The target is 8-oxo-dGTP diphosphatase 1: MILAAGKVCVIHRPDYEDWSLPKGKLDEGESHEDAALREVHEETGLRCTLGAELSPQQYVDRKGRPKTVRWWAMAVVDDEGLTPSDEVDERRWIPVAEAEALLDYEHDRALVREALASADRA

The starting minibinder was: GEEEEAEAEFQAAEAWFRRNADRIIQLAINGPPDDDADADELDRLNETAFRTLRRRARRLGVRGGDFAAFLRALKRGVGADDWLAAYLRRQQ

Predicted complex (target, then binder):
């Protein structure tokens, strides 16, 4: 979850016609932290540093396997620009308070609420 | 023509959804997984139904964040139209 100046970066996926938070899978031998930074860069063109970890996403896939997606708040170090692809064709910076209305999935909306609550402590 | 084909596509997606409702509702809660390794034909059929139903829900005025609630109403069957009417009243 990438935050800058009271805004969050969201991505659009053409196959689903959705808006969601950037995420991706682990490569073999990769730490969760390295995977998160790599996937964010691949999907958004943003180079980031990790901040606080957010609530993990947990579910069971169709084959009964437990899945965990770990999430972090991230700060931007460099913006290399989005290269649109078949997987991600657009990114937007949305005020955090407005992001819930755009995001399509219940878990992504919950992460935005969590980040707002945590930001009041910092 | 085109409208009849779209309705047939929706009816097929609804029929598949009724056999696979919990998995398709999970897609609306968590988002479709970006991991397609080990994806099989059932996974692909679930995602096809998910996309078809989501397009229909959008045409009916259901926001993306409320799609899981739409699917839960659709899973119940009778009363889905009542749910939709109440939902649209709340949207203002």
């Amino acid at each position: 979850m990438i935050l800058a100046a009271g805004k969050v970066c969201v991505i659009h996926r053409p196959d689903y016609e959705d808006w969601s938070l950037p995420k991706g899978k682990l490569d073999e031998g990769e730490s969760h932290e390295d995977a998160a930074l790599r996937e964010v860069h691949e999907e958004t063109g943003l180079r980031c540093t990790l901040g606080a970890e957010l609530s993990p996403q947990q579910y069971v896939d169709r084959k009964g396997r437990p899945k965990t997606v770990r999430w972090w708040a991230m700060a931007v170090v460099d913006d290399e620009g989005l290269t649109p692809s078949d997987e991600v064709d657009e990114r937007r910076w949305i005020p955090v308070a407005e992001a819930e209305a755009l995001l399509d999935y219940e878990h992504d909306r919950a992460l935005v609420r969590e980040a707002l609550a945590s930001a009041d402590r910092a | 023509g085109e409208e009849e084909e779209a309705e047939a596509e929706f009816q097929a997606a609804e029929a598949w959804f009724r056999r696979n409702a919990d998995r398709i509702i999970q897609l609306a809660i968590n988002g479709p997984p970006d991991d397609d390794a080990d994806a099989d034909e059932l996974d692909r059929l679930n995602e096809t139904a998910f996309r078809t139903l989501r397009r229909r829900a959008r045409r009916l005025g259901v926001r993306g964040g409320d799609f899981a609630a739409f699917l839960r109403a659709l899973k119940r069957g009778v009363g889905a139209d009542d749910w939709l009417a109440a939902y649209l009243r709340r949207q203002q």

All structures and binding outcomes described here were computed, not measured.

The first variant combined F50D and R54I in the binder's second helix. F50 had rested against target Y16 and Y105, while R54 hydrogen-bonded to the backbone of target Y16 and E17 and formed a salt bridge with D104. The pair was predicted to impair binding, so the starting design remained the parent, meaning the best design so far. No reliable pose emerged, but replacing an aromatic ring with a carboxylate beside two tyrosines was one plausible cost.

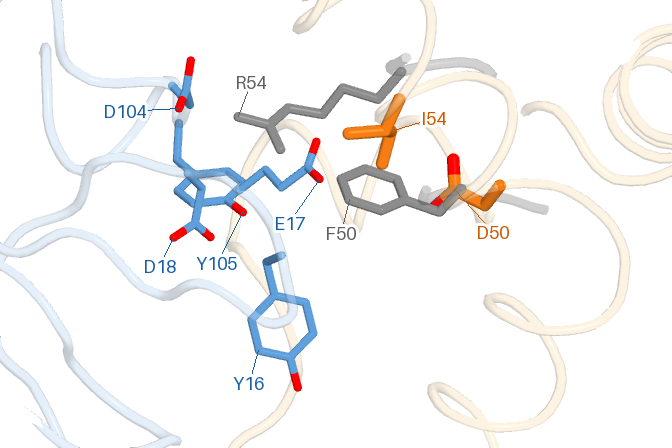
F50D and R54I near target Y16, E17, D104 and Y105, with old side chains in gray, new ones in orange and target residues in blue. The close-ups each come from a single predicted structure, whose polar contacts are dashed; the text counts only contacts that most of the models share.

D40S and R54E changed two binder residues that formed salt bridges, with target R62 and D104 respectively. This variant was predicted to be neutral. S40 made no lasting contact, and E54 put a negative charge near target D104. The contacts don't explain the tolerance, but it suggests that neither bridge was essential.

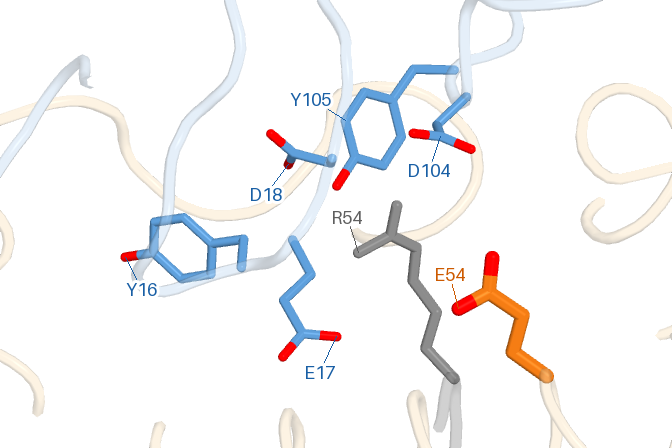
R54E beside target Y16, E17, D18, D104 and Y105.

Next came G31Y and R58L. Binder G31, in the loop after the first helix, had grazed target Y105, and R58 had paired with target E17 and D104. The result was a poorer predicted binder. It could not be placed reliably, so crowding in the loop and the loss of charge pairing both remain possible causes.

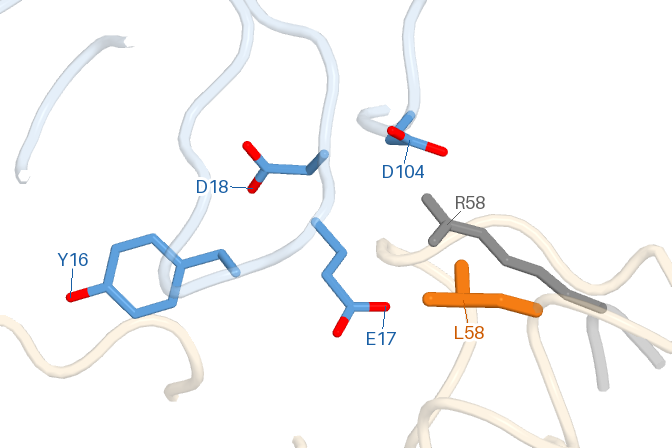
R58L with target Y16, E17, D18 and D104.

G64P, in the third helix, replaced a glycine that only brushed target D104. It was predicted to improve binding greatly and became the parent. The proline lay lightly against target A101 through D104 and R109. Elsewhere, binder A28 gained a backbone hydrogen bond with target E106, and binder R55 replaced R58 in the salt bridge to target E17. Proline restricts the backbone where glycine leaves it flexible, which may have steadied this part of the interface.

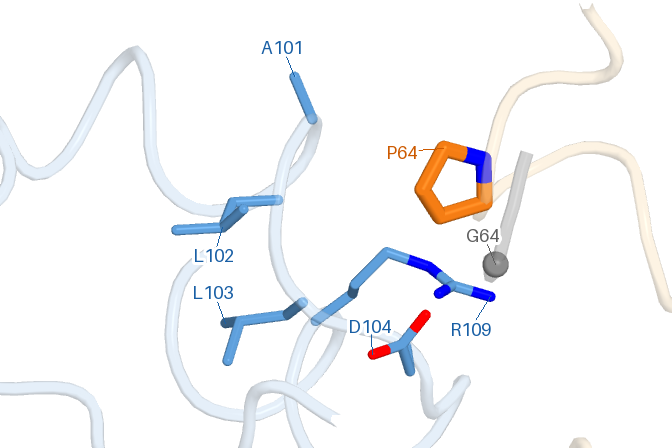
G64P alongside target A101, L102, L103, D104 and R109.

A57M and A69G altered alanines in the second and third helices, neither in steady contact with the target. Predicted binding was about the same, and the parent was kept. The new residues also stayed clear of the target, although contacts around target R62 were reshuffled.

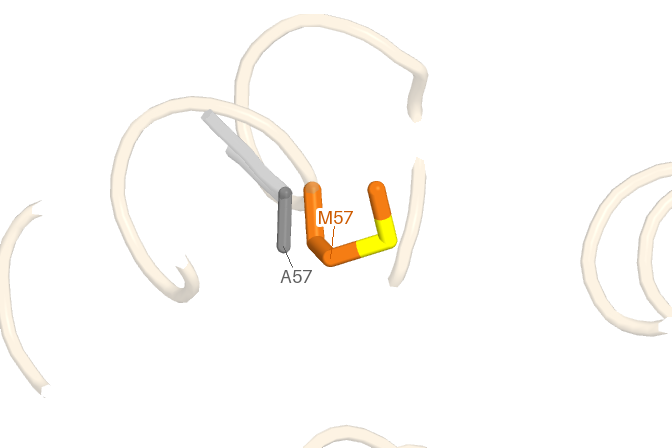
A57M, with no target residue close enough to be drawn.

In the second helix, F50M and R55K replaced the ring lying against target Y105 and the arginine paired with target E17. This variant was predicted to bind worse. M50 still reached Y105, but K55 lost the salt bridge. Either the missing ion pair or a poorer fit of flexible methionine against the tyrosine could account for the result.

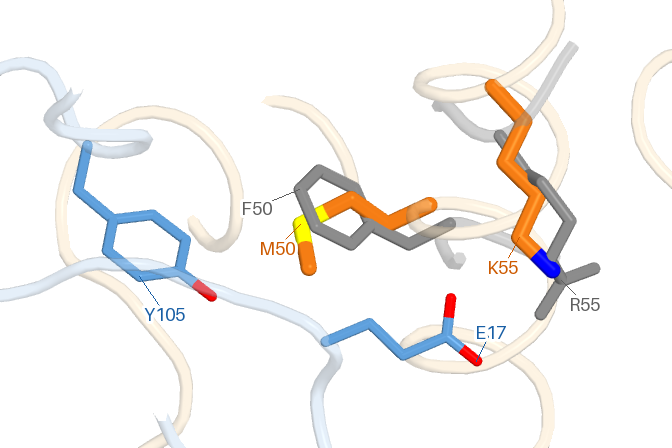
F50M and R55K with target E17 and Y105.

D34P was paired with L42D. Binder D34, in the loop, had leaned on target K23, and L42, in the second helix, on target R62. Together the swaps were predicted to be deleterious. P34 only skimmed target K23 through K25, D42 held no contact, and binder D38 lost its links to target K63 and R65. An acid near an arginine does not guarantee a salt bridge, and leucine may have suited the aliphatic stem of R62 better.

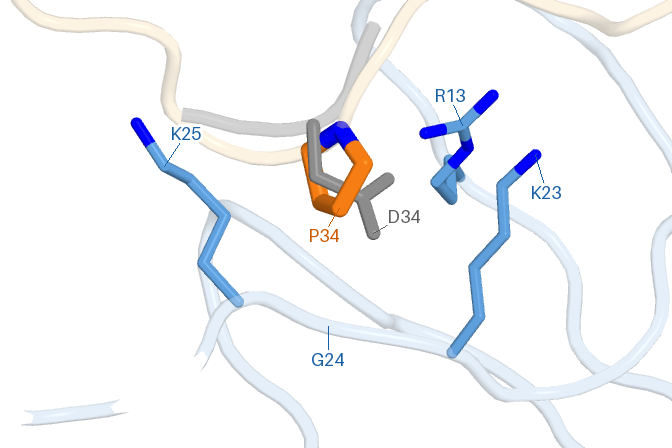
D34P near target R13, K23, G24 and K25.

Another variant joined A68L with A69G in the third helix, where A68 had just reached target E106 and A69 had no steady partner. It was a better predicted binder, and both swaps were carried forward. L68 packed against E106, presumably using the glutamate's nonpolar methylenes, and binder P64 settled against target A101. The added packing is a reasonable explanation, though neither swap was tested alone.

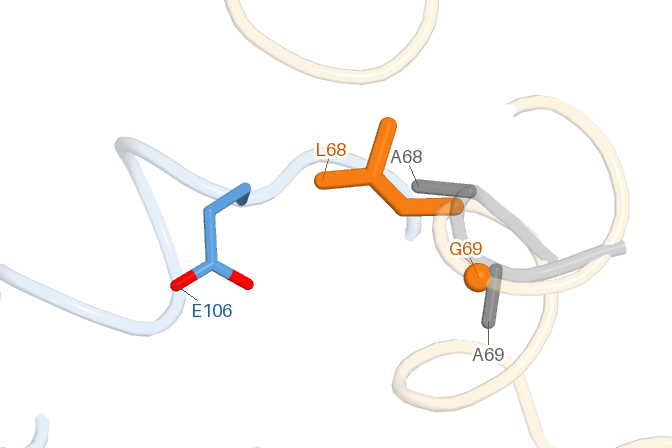
A68L and A69G with target E106.

E14L and R51L followed. Binder E14, in the first helix, had no steady target contact, while R51, in the second, lay against target Y16. The pair was predicted to be beneficial and joined the parent. L51 kept the Y16 contact, L14 stayed off the interface, and binder R23 and Q26 gained hydrogen bonds to the backbone of target V60. Leucine may suit the tyrosine ring better than arginine, but an indirect effect of L14 on the fold is also possible.

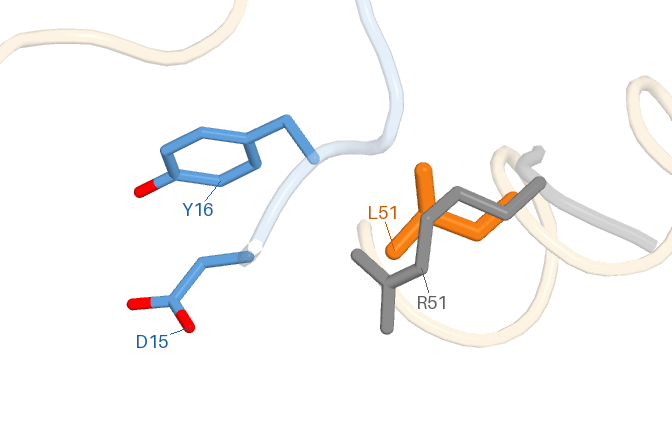
R51L beside target D15 and Y16.

P32S and P64M replaced two binder prolines. P32 had nestled against target Y16 and Y105, while P64 contacted target L102 and hydrogen-bonded through its backbone to R109. The variant was predicted to bind far worse. With no dependable pose, the cause is uncertain, but both swaps relaxed backbone constraints, and serine also offered less nonpolar surface to the tyrosines.

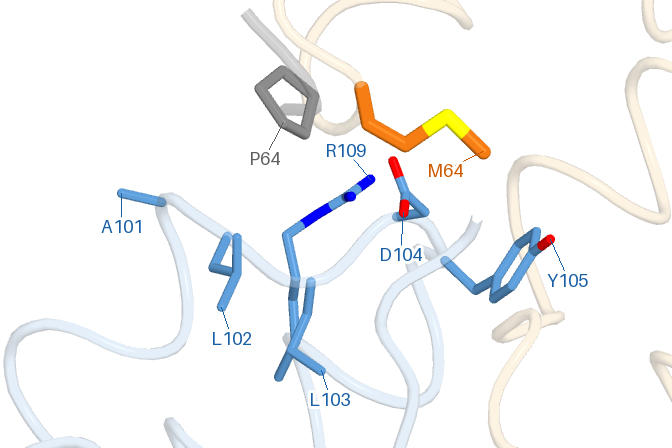
P64M laid onto the parent's pose, near target A101 through Y105 and R109.

Q26A and A28K both fell in the first helix. Q26 had touched target Y59 and bonded to the V60 backbone, and A28 had shared a backbone hydrogen bond with target E106. This combination was predicted to be strongly deleterious. K28 kept its backbone bond and added a salt bridge to target D104, but A26 lost contact, and hydrogen bonds from binder R23, I29 and N30 to target V60, E106 and Q57 disappeared. Damage to that network probably outweighed the new ion pair.

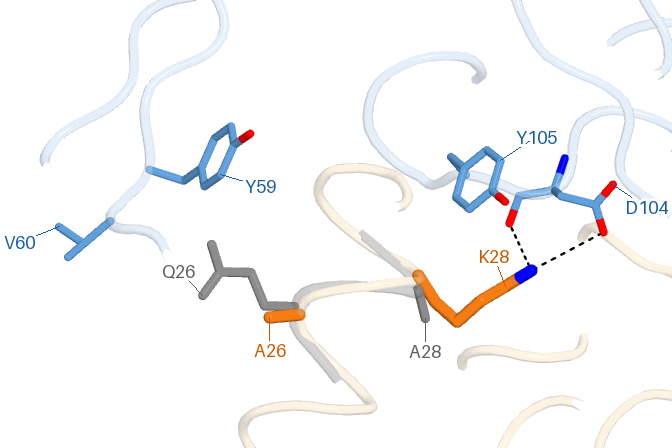
Q26A and A28K with target Y59, V60, D104 and Y105.

L27I and D36Q changed a first-helix residue that grazed target Y105 and a loop residue that grazed target K25. The swaps were predicted to be neutral and were not kept. I27 remained marginal, while Q36 hydrogen-bonded to target Y16. Such a bond may do little more than replace one with water.

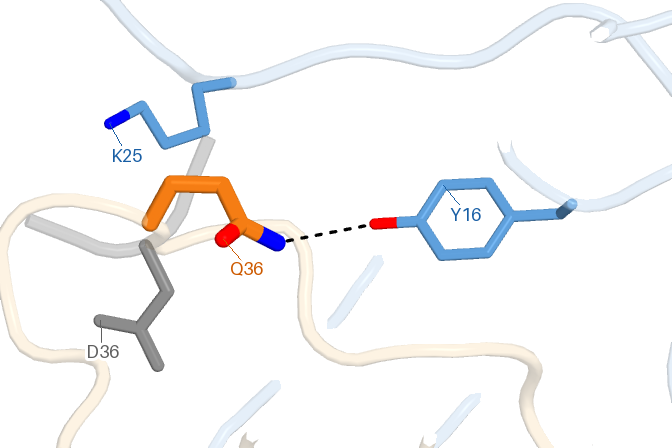
D36Q near target Y16 and K25.

D34P returned, now with R23A. In this parent, binder D34 paired with target R13, touched K23 and sat near the like-charged E43, while binder R23 contacted target R62 and the V60 backbone. Predicted binding hardly changed, and the parent stayed. Both new residues made only glancing contacts, so the old side chains appear dispensable here. That casts suspicion on L42D in the earlier pairing, although the parent differed.

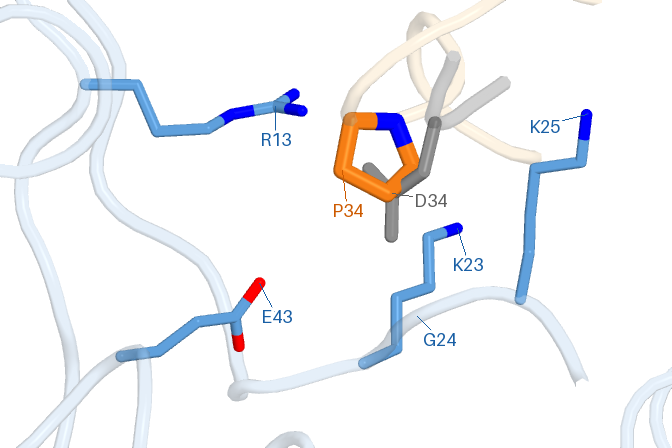
D34P among target R13, K23, G24, K25 and E43.

G31M and E47Y enlarged a loop residue that brushed target Y105 and a second-helix residue that brushed target Y16. They were predicted to impair binding. M31 packed against both tyrosines and Y47 against Y16, yet binder N30 lost its hydrogen bonds to target K23 and Q57. Bulk at position 31 may displace the neighboring backbone, which would also fit the G31Y variant, though both carried a second swap.

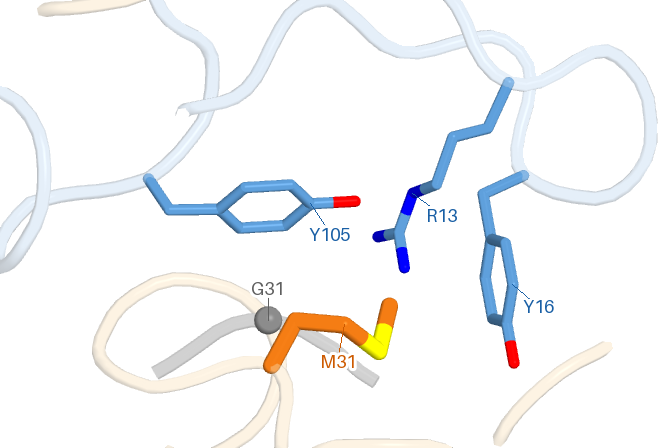
G31M with target R13, Y16 and Y105.

D34E alone lengthened the loop acid that contacted target R13 and K23 near E43. It was predicted to be neutral, leaving the parent in place. E34 kept the salt bridge, reached target K25 and no longer sat close to E43, while binder P64 lost its bond to target R109. These small changes may have offset each other.

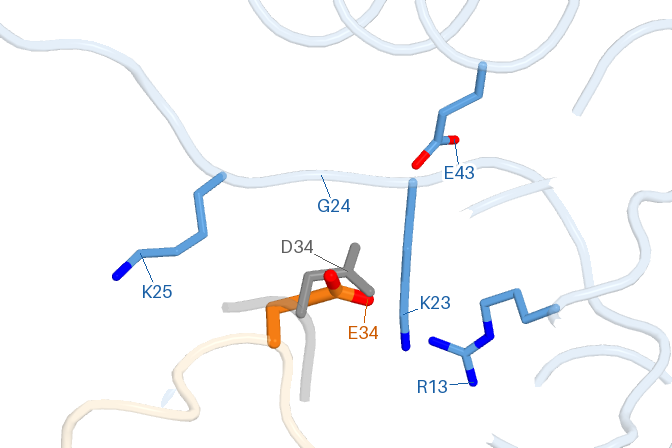
D34E among target R13, K23, G24, K25 and E43.

L51V shortened the binder leucine resting on target Y16. The variant was predicted to bind about as well as the parent and was not adopted. V51 touched both Y16 and E17, suggesting that a smaller nonpolar side chain was enough.

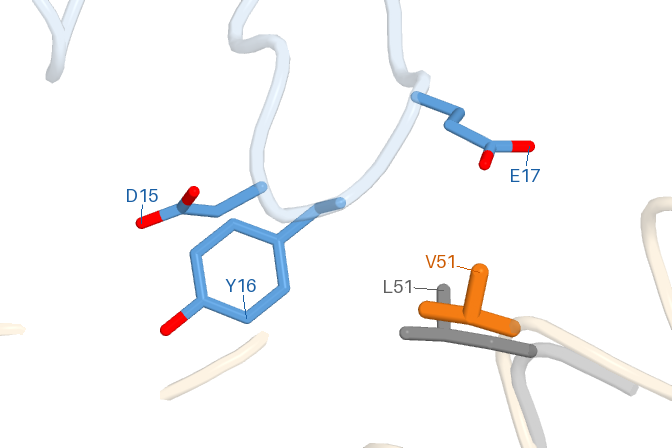
L51V beside target D15, Y16 and E17.

The best design overall carried E14L, R51L, G64P, A68L and A69G, and was a far better predicted binder than the start, with a confidently modelled interface: GEEEEAEAEFQAALAWFRRNADRIIQLAINGPPDDDADADELDRLNETAFLTLRRRARRLGVRPGDFLGFLRALKRGVGADDWLAAYLRRQQ

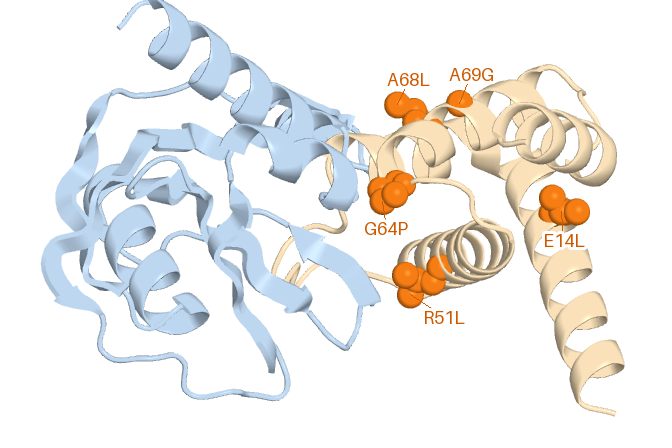
The final complex, with the target in pale blue, the binder in pale orange and side chains that differ from the start as orange spheres.

Against this target, the predictions most clearly favor proline at binder position 64, next to target L102 and R109. They also favor nonpolar packing from binder P32 against target Y16 and Y105, F50 against Y105, leucine or valine at 51 against Y16, and L68 against E106, though most of that evidence came from paired swaps.

The favored polar contacts run from binder Q26, A28, I29 and N30 to target V60, E106, H107, K23 and Q57, largely through backbone atoms. Glutamine at 26, asparagine at 30 and small residues at 28 and 31 are therefore worth keeping. Around them, binder acids at 38, 40 and 43 face target R62 and R65, and binder arginines at 55 and 58 face target E17 and D104. Positions 23, 34, 40 and 54 tolerated some changes.

The predictions argue against bulk at 31, acids at 42 or 50, and removing the prolines at 32 and 64 together. They also disfavor added contacts that come at the expense of the first helix's hydrogen bonds to the target.